# Changing a minibinder against copper resistance protein B

The target is copper resistance protein B.

Target sequence: MKQLKLSKSFSLLMLTGASLISFPLLAQSEMAQMNSAKMQPQGGSAPKDARDPHAYSAGTTLTEGPYALEGNERLTLADEHPFYALLGDRLEYNEQANAGVFDLQAWYGTTFDRLVIKTEGDFSEGSIEENQTDILWGHAVSAYWDTQAGVRLDYNKEGENRQWLAFGLQGLAPYWFELDMTAYVGERGNTAFTLEAEYELLLTQKLIIQPRAEITLYGKKDKQNELGSGLSSSAIGFRVRYEFTRQFAPYIGVEWSNKFGNTADYATSRGQSSNNTAFVAGIKFWF

Starting binder: MEILLFFVLDNGEPQPIFVVRDDDGKVEYMSAPNFIRNAHKYGITPEEAARELERHLEEYEEARR

Backbone model:
Amino acid sequence: MKQLKLSKSFSLLMLTGASLISFPLLAQSEMAQMNSAKMQPQGGSAPKDARDPHAYSAGTTLTEGPYALEGNERLTLADEHPFYALLGDRLEYNEQANAGVFDLQAWYGTTFDRLVIKTEGDFSEGSIEENQTDILWGHAVSAYWDTQAGVRLDYNKEGENRQWLAFGLQGLAPYWFELDMTAYVGERGNTAFTLEAEYELLLTQKLIIQPRAEITLYGKKDKQNELGSGLSSSAIGFRVRYEFTRQFAPYIGVEWSNKFGNTADYATSRGQSSNNTAFVAGIKFWF
Amino acid sequence: MEILLFFVLDNGEPQPIFVVRDDDGKVEYMSAPNFIRNAHKYGITPEEAARELERHLEEYEEARR
Repeated sequence: MKQLKLSKSFSLLMLTGASLISFPLLAQSEMAQMNSAKMQPQGGSAPKDARDPHAYSAGTTLTEGPYALEGNERLTLADEHPFYALLGDRLEYNEQANAGVFDLQAWYGTTFDRLVIKTEGDFSEGSIEENQTDILWGHAVSAYWDTQAGVRLDYNKEGENRQWLAFGLQGLAPYWFELDMTAYVGERGNTAFTLEAEYELLLTQKLIIQPRAEITLYGKKDKQNELGSGLSSSAIGFRVRYEFTRQFAPYIGVEWSNKFGNTADYATSRGQSSNNTAFVAGIKFWF
Repeated sequence: MEILLFFVLDNGEPQPIFVVRDDDGKVEYMSAPNFIRNAHKYGITPEEAARELERHLEEYEEARR
């Protein structure tokens, strides 16, 4: 049987909210139905006319060949080794806001339990205007989903800093949308919810269009930080990136952002628009 | 480095096993959760790993008929 090799590039983690039995069962069912693509080098897809049940192991089995387990040897998985990664999802410039935006994630730990640090914010005129940092324990509940729990720390240059407990879901939804959903509980009954979704459309092996969407809701008005209750903000964008390597890809794009309810009222009271269209340019990288 | 995908039947259900062989010949056997979560270490994304897994599982199931 032929070795089937995987090409590269970036991650979603599995989350326990998908501990709904249906996600793992649905993923198993859809795995049987999902389409395929040929990949090389190291083996790629099975030969076009292969009818062998093991066609995707490069002509080898676990009973014969260079990867064979000896006699009654038990298959031992390497699931307790620590791993780490750094993902720079966005380091970008937003033309409308005349501001830099960063969105970074790092993790360290085993397959099933890991420390996850996510940091996101913007800066202008040499200083950080806003920053959110999540420090999370990530726990795998399926191949595609993690639960996450921990704390969120907010920095606001011209407002009040906030601290939150965080409870999240991150993973790959059907059709391979990358989803990141987090609920937050803060002081004095403050609550928040964020949802981020990303998708990748391959135009070529190196040229990718990435739709991205984000929404934020708050359970309680926060006048000091000019945030209304309910749906507070959204952003939708399209980024076209070129992958010089799998780990490094500059991009350009467009983003539409919107503020709602009292969040919009706070913005318009400052003479700002409640909706904006921005040209963005930046880089995506990972290690 | 080589990355292979095997399927082992468990109660009639194919279970994917990723096999990674480094340039020194050291072989590691990884479950799907293990490989997909750590795919960045191997220069690929979890999405790519998941798509390849699903594609090869479909072809594996068709080959079994």

Every structure and binding outcome described here came from computation rather than experiment.

## Design 1

The changes evaluated were E to Y at position 28, N to L at 38, T to S at 45 and R to E at 55, and the binder was predicted to be far looser than the starting incumbent. Binder E28 had rested against target A78, and N38 against target F83. The variant could not be placed reliably, so contacts offered no explanation.

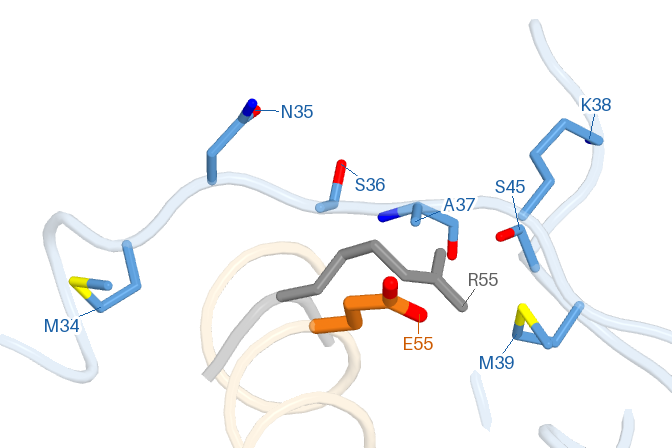
R to E at position 55, overlaid on the earlier pose near target M34 to M39, with the old side chain gray, the new orange and target residues blue. Each close-up shows one of several predicted models, with close polar atoms joined by dashes; the text follows the consensus of the predictions, so the two can differ.

## Design 2

After E to K at position 48, modelled binding moved neither up nor down. The binder shifted, trading its salt bridge with target R246 for one with target E243 and a hydrogen bond to the Q205 backbone. Either charge could apparently find a partner here. The incumbent stayed.

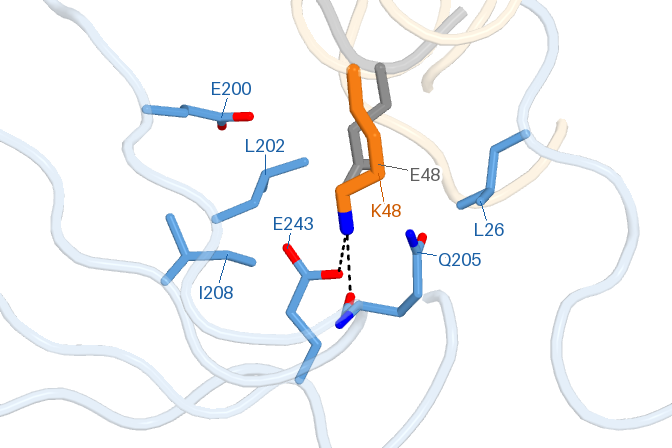
E to K at position 48 near target L202, Q205 and E243, with the old binder overlaid on the new pose.

## Design 3

Carrying Q to E at position 15, the binder formed a stronger predicted interaction and became the incumbent. The glutamine had no consistent partner, and the glutamate only grazed target P41 to G43 and L77. The gain may have come from the accompanying repositioning, which brought binder L5 against target S57 and T60, and I36 against target A143.

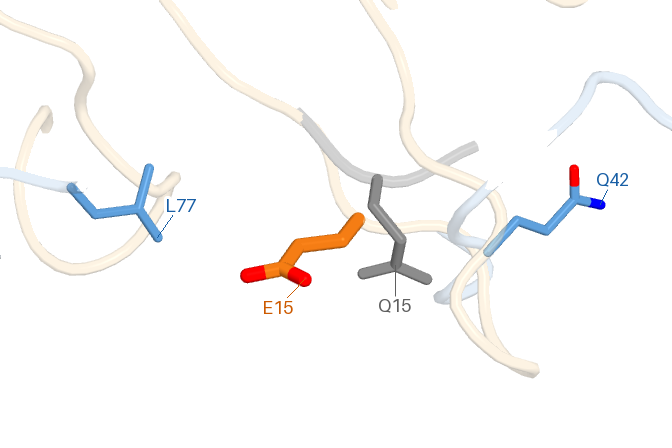
Q to E at position 15, with target Q42 and L77.

## Design 4

F to S at position 6: a worse binder by prediction, and not retained. Both side chains, on the first strand, merely brushed target Y56 and S57, so contacts did not explain the loss. Phenylalanine may have helped support the binder's own fold.

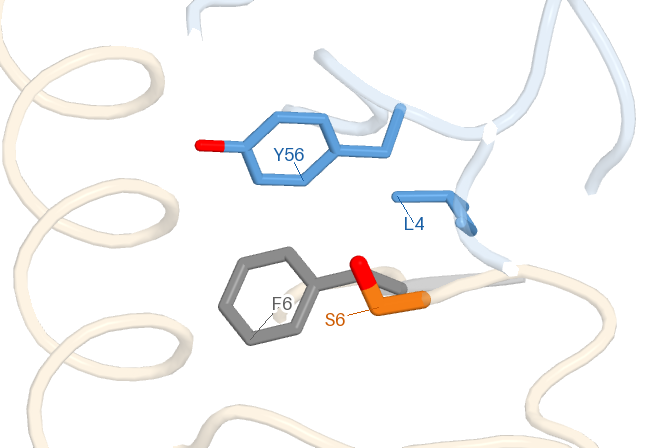
F to S at position 6 near target L4 and Y56, with the old binder overlaid on the new pose.

## Design 5

P to E at position 14, N to Y at 34, H to K at 40 and E to L at 59 were together a probable wash for predicted binding. Binder Y34 lay against target A78, D79, F83 and T111 but lacked the asparagine's hydrogen bonds. K40 kept the contact with target W286 while approaching the like-charged target K284. Gains and losses may have cancelled, and the incumbent stood.

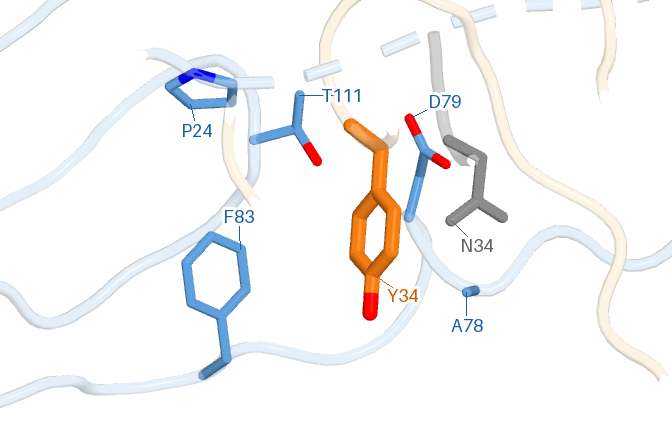
N to Y at position 34, with target A78, D79, F83 and T111.

## Design 6

Changing L to A at position 5, N to H at 34 and E to P at 47 improved predicted affinity, giving a new incumbent. Binder A5 met target Y67, while H34 added contact with target A78 and kept the hydrogen bond to T111. P47, in the second helix, settled against target L172 and E178, removing an acid that had sat near target E200. Relieving that repulsion plausibly helped, though no change was tested alone.

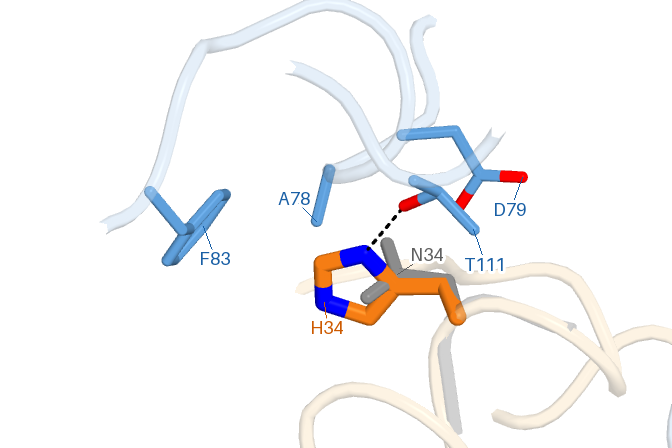
N to H at position 34 near target A78, D79, F83 and T111, with the old binder overlaid on the new pose.

## Design 7

Here the changes were E to R at position 2, F to E at 7 and N to L at 38, and modelled binding was far looser than the incumbent's. Binder F7 had nestled among target Y56, T60, T61 and L62, whereas the glutamate reached only Y67. L38 could not supply the asparagine's hydrogen bond to target T111. Either loss could have mattered; position 2 remained away from the interface.

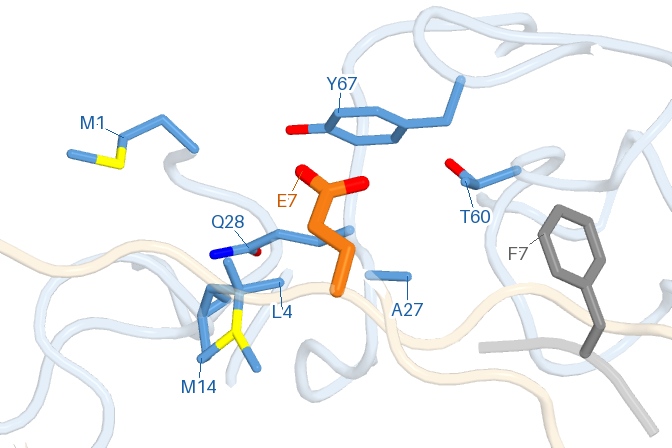
F to E at position 7 near target T60 and Y67, with the old binder overlaid on the new pose.

## Design 8

With V to S at position 27, H to K at 34 and E to F at 58, computed binding moved downward, and the incumbent remained. Of these binder positions, only 34 engaged the target. Lysine still touched target D79 and F83 but gave up A78 and the T111 hydrogen bond, suggesting a poorer fit than the ring.

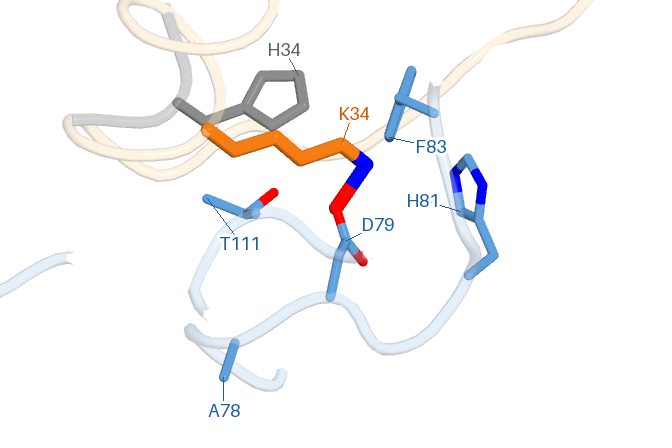
H to K at position 34, with target A78, D79, F83 and T111.

## Design 9

Carrying L to Y at position 53, the binder roughly matched the incumbent's predicted interaction. The larger side chain, on the second helix, kept its contact with target Y144 and extended to M39. That extra reach brought no clear benefit, and leucine stayed.

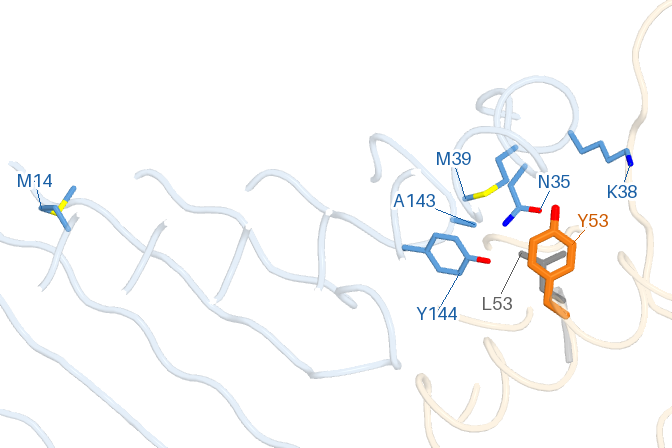
L to Y at position 53, with target M39 and Y144.

## Design 10

E to I at position 28, I to A at 44 and T to V at 45: a much worse predicted binder, which was discarded. Binder E28 had contacted target A78, while loop residues 44 and 45 had only skimmed the area around target R246. No dependable binding arrangement emerged, leaving the cause unresolved.

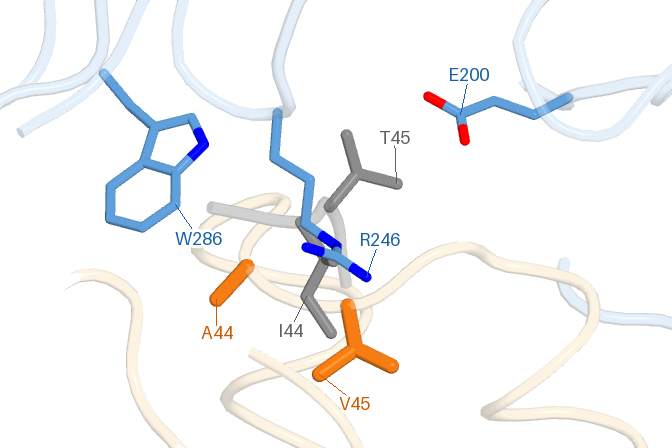
I to A at position 44 and T to V at 45, with target E200, R246 and W286.

## Design 11

P to M at position 47 was a probable impairment of modelled binding, so proline stayed. Methionine left target L172 and E178 for W176, Y199 and E200. The compact proline may have fitted better, or steadied the start of the binder's second helix.

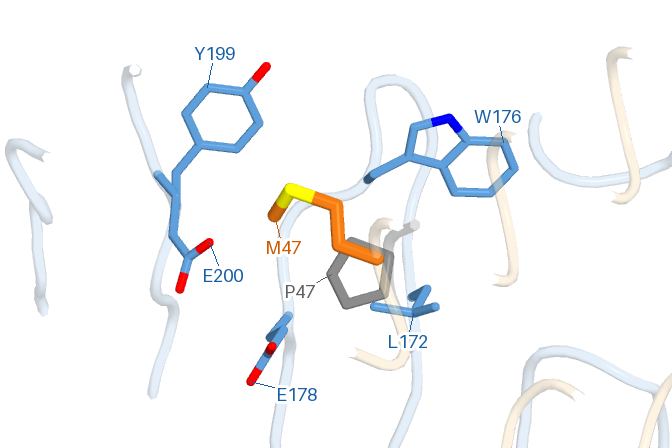
P to M at position 47, with target L172, W176, E178, Y199 and E200.

## Design 12

Changing I to R at position 36, R to H at 51 and E to D at 61 sharply weakened predicted affinity, and the incumbent held. Binder I36 had leaned on target A143 and Y144, and R51 on target W176. A charge might sit badly in that first, largely nonpolar patch, but without a trustworthy pose this remained conjecture.

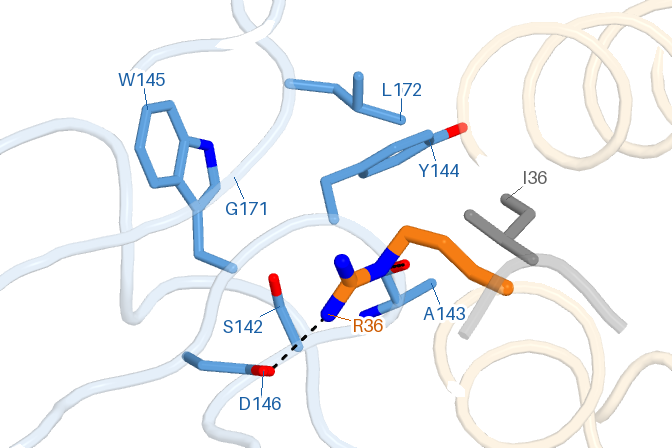
I to R at position 36, with target A143, Y144 and D146.

## Design 13

The change evaluated was K to N at position 41, and the result was a tighter predicted binder that became the incumbent. Asparagine preserved the hydrogen bond to the target Y84 backbone while exchanging contact with A85 for F83 and W107. A short, neutral amide seemed to suit this aromatic surface better than lysine.

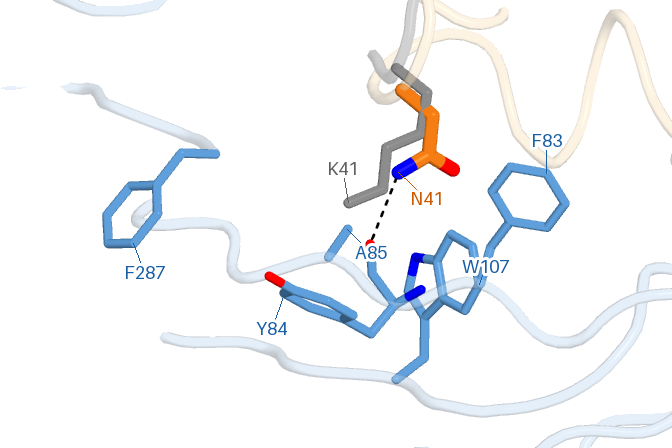
K to N at position 41, with target F83, Y84, A85 and W107.

## Design 14

After F to R at position 6, L to M at 9, E to L at 28 and E to K at 48, modelled binding fell below the incumbent's. Binder position 6 lost target Y56, and position 9 moved from target L62 to L75. K48 again paired with target E243; its earlier neutrality pointed tentatively to the other changes.

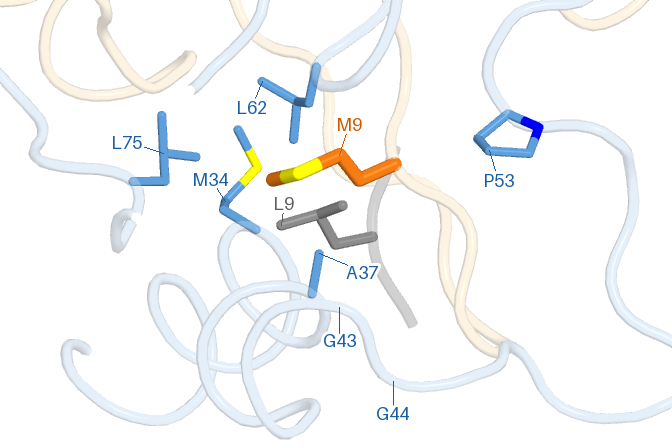
L to M at position 9, with target L62 and L75.

## Design 15

Carrying E to Y at position 15, P to A at 33, L to Y at 53 and L to A at 57, the binder made a stronger predicted interaction and replaced the incumbent. Previously unengaged, binder position 15 now touched target Q42, P47 and L77 and hydrogen-bonded to the backbone of G43 to S45.

Binder A33 made a backbone hydrogen bond with target Q42, plausibly using the amide hydrogen that proline lacks. Y53 bonded to the target M39 backbone, with A57 barely reaching that residue. Since Y53 alone had been neutral, the gain probably needed other changes engaging this loop.

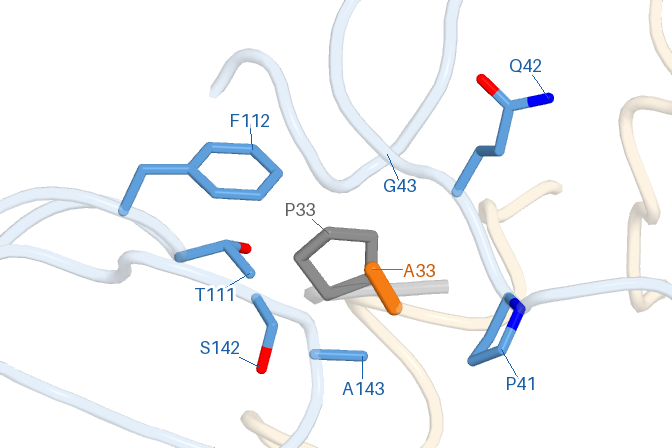
P to A at position 33, with target P41, Q42, F112 and A143.

## Design 16

N to T at position 38, Y to I at 53 and E to W at 54: a worse binder in the prediction, and not adopted. Binder T38 lost the hydrogen bonds to target T111 and R114, and I53 let go of target M39 and P41. W54 touched target N35 and W176, apparently without compensating.

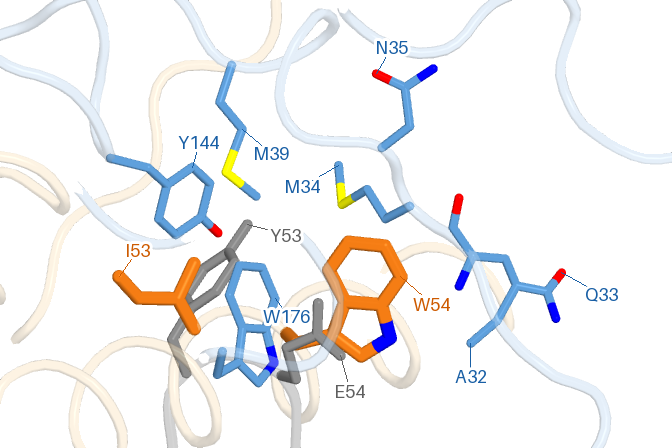
E to W at position 54 and Y to I at 53, with target N35, M39, Y144 and W176.

## What the target wants

The best was design 15, predicted to bind far better than the start, with a confidently modelled interface.

Final binder: MEILAFFVLDNGEPYPIFVVRDDDGKVEYMSAAHFIRNAHNYGITPPEAAREYERHAEEYEEARR

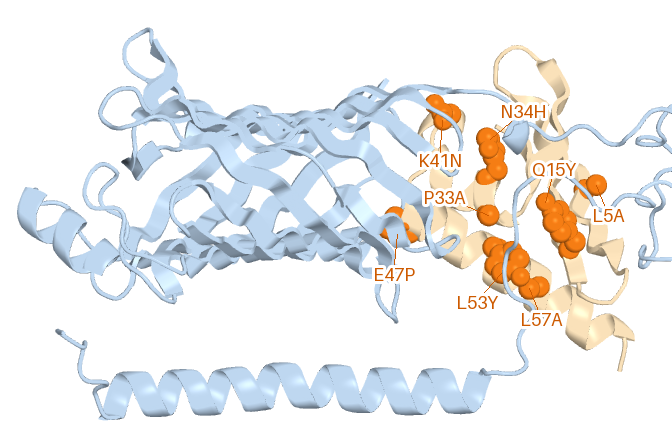
The final complex, with the target pale blue, the binder pale orange and side chains differing from the start as orange spheres.

The predictions favored engaging the target's M39 to S45 loop, largely through its backbone, using tyrosines at binder positions 15 and 53 and alanine at 33. On the binder's strands, hydrophobic and aromatic F7, L9 and Y29 covered the target surface around L62 and Y67.

Along the first helix, they favored compact hydrogen-bonding side chains: H34 and N38 at target T111, and N41 at target Y84. Nonpolar I36 met target Y144, and R37 paired with target D146. On the second helix, P47 sat beside target L172, while A50, R51 and E54 lay against target W176. Position 48 tolerated either charge.

Among single changes, the predictions argued against serine at binder position 6 and methionine at 47, and preferred asparagine to lysine at 41. Charges at 7 or 36, lysine at 34, and replacing E28 or N38 also looked worth avoiding, although those warnings rested only on combined changes.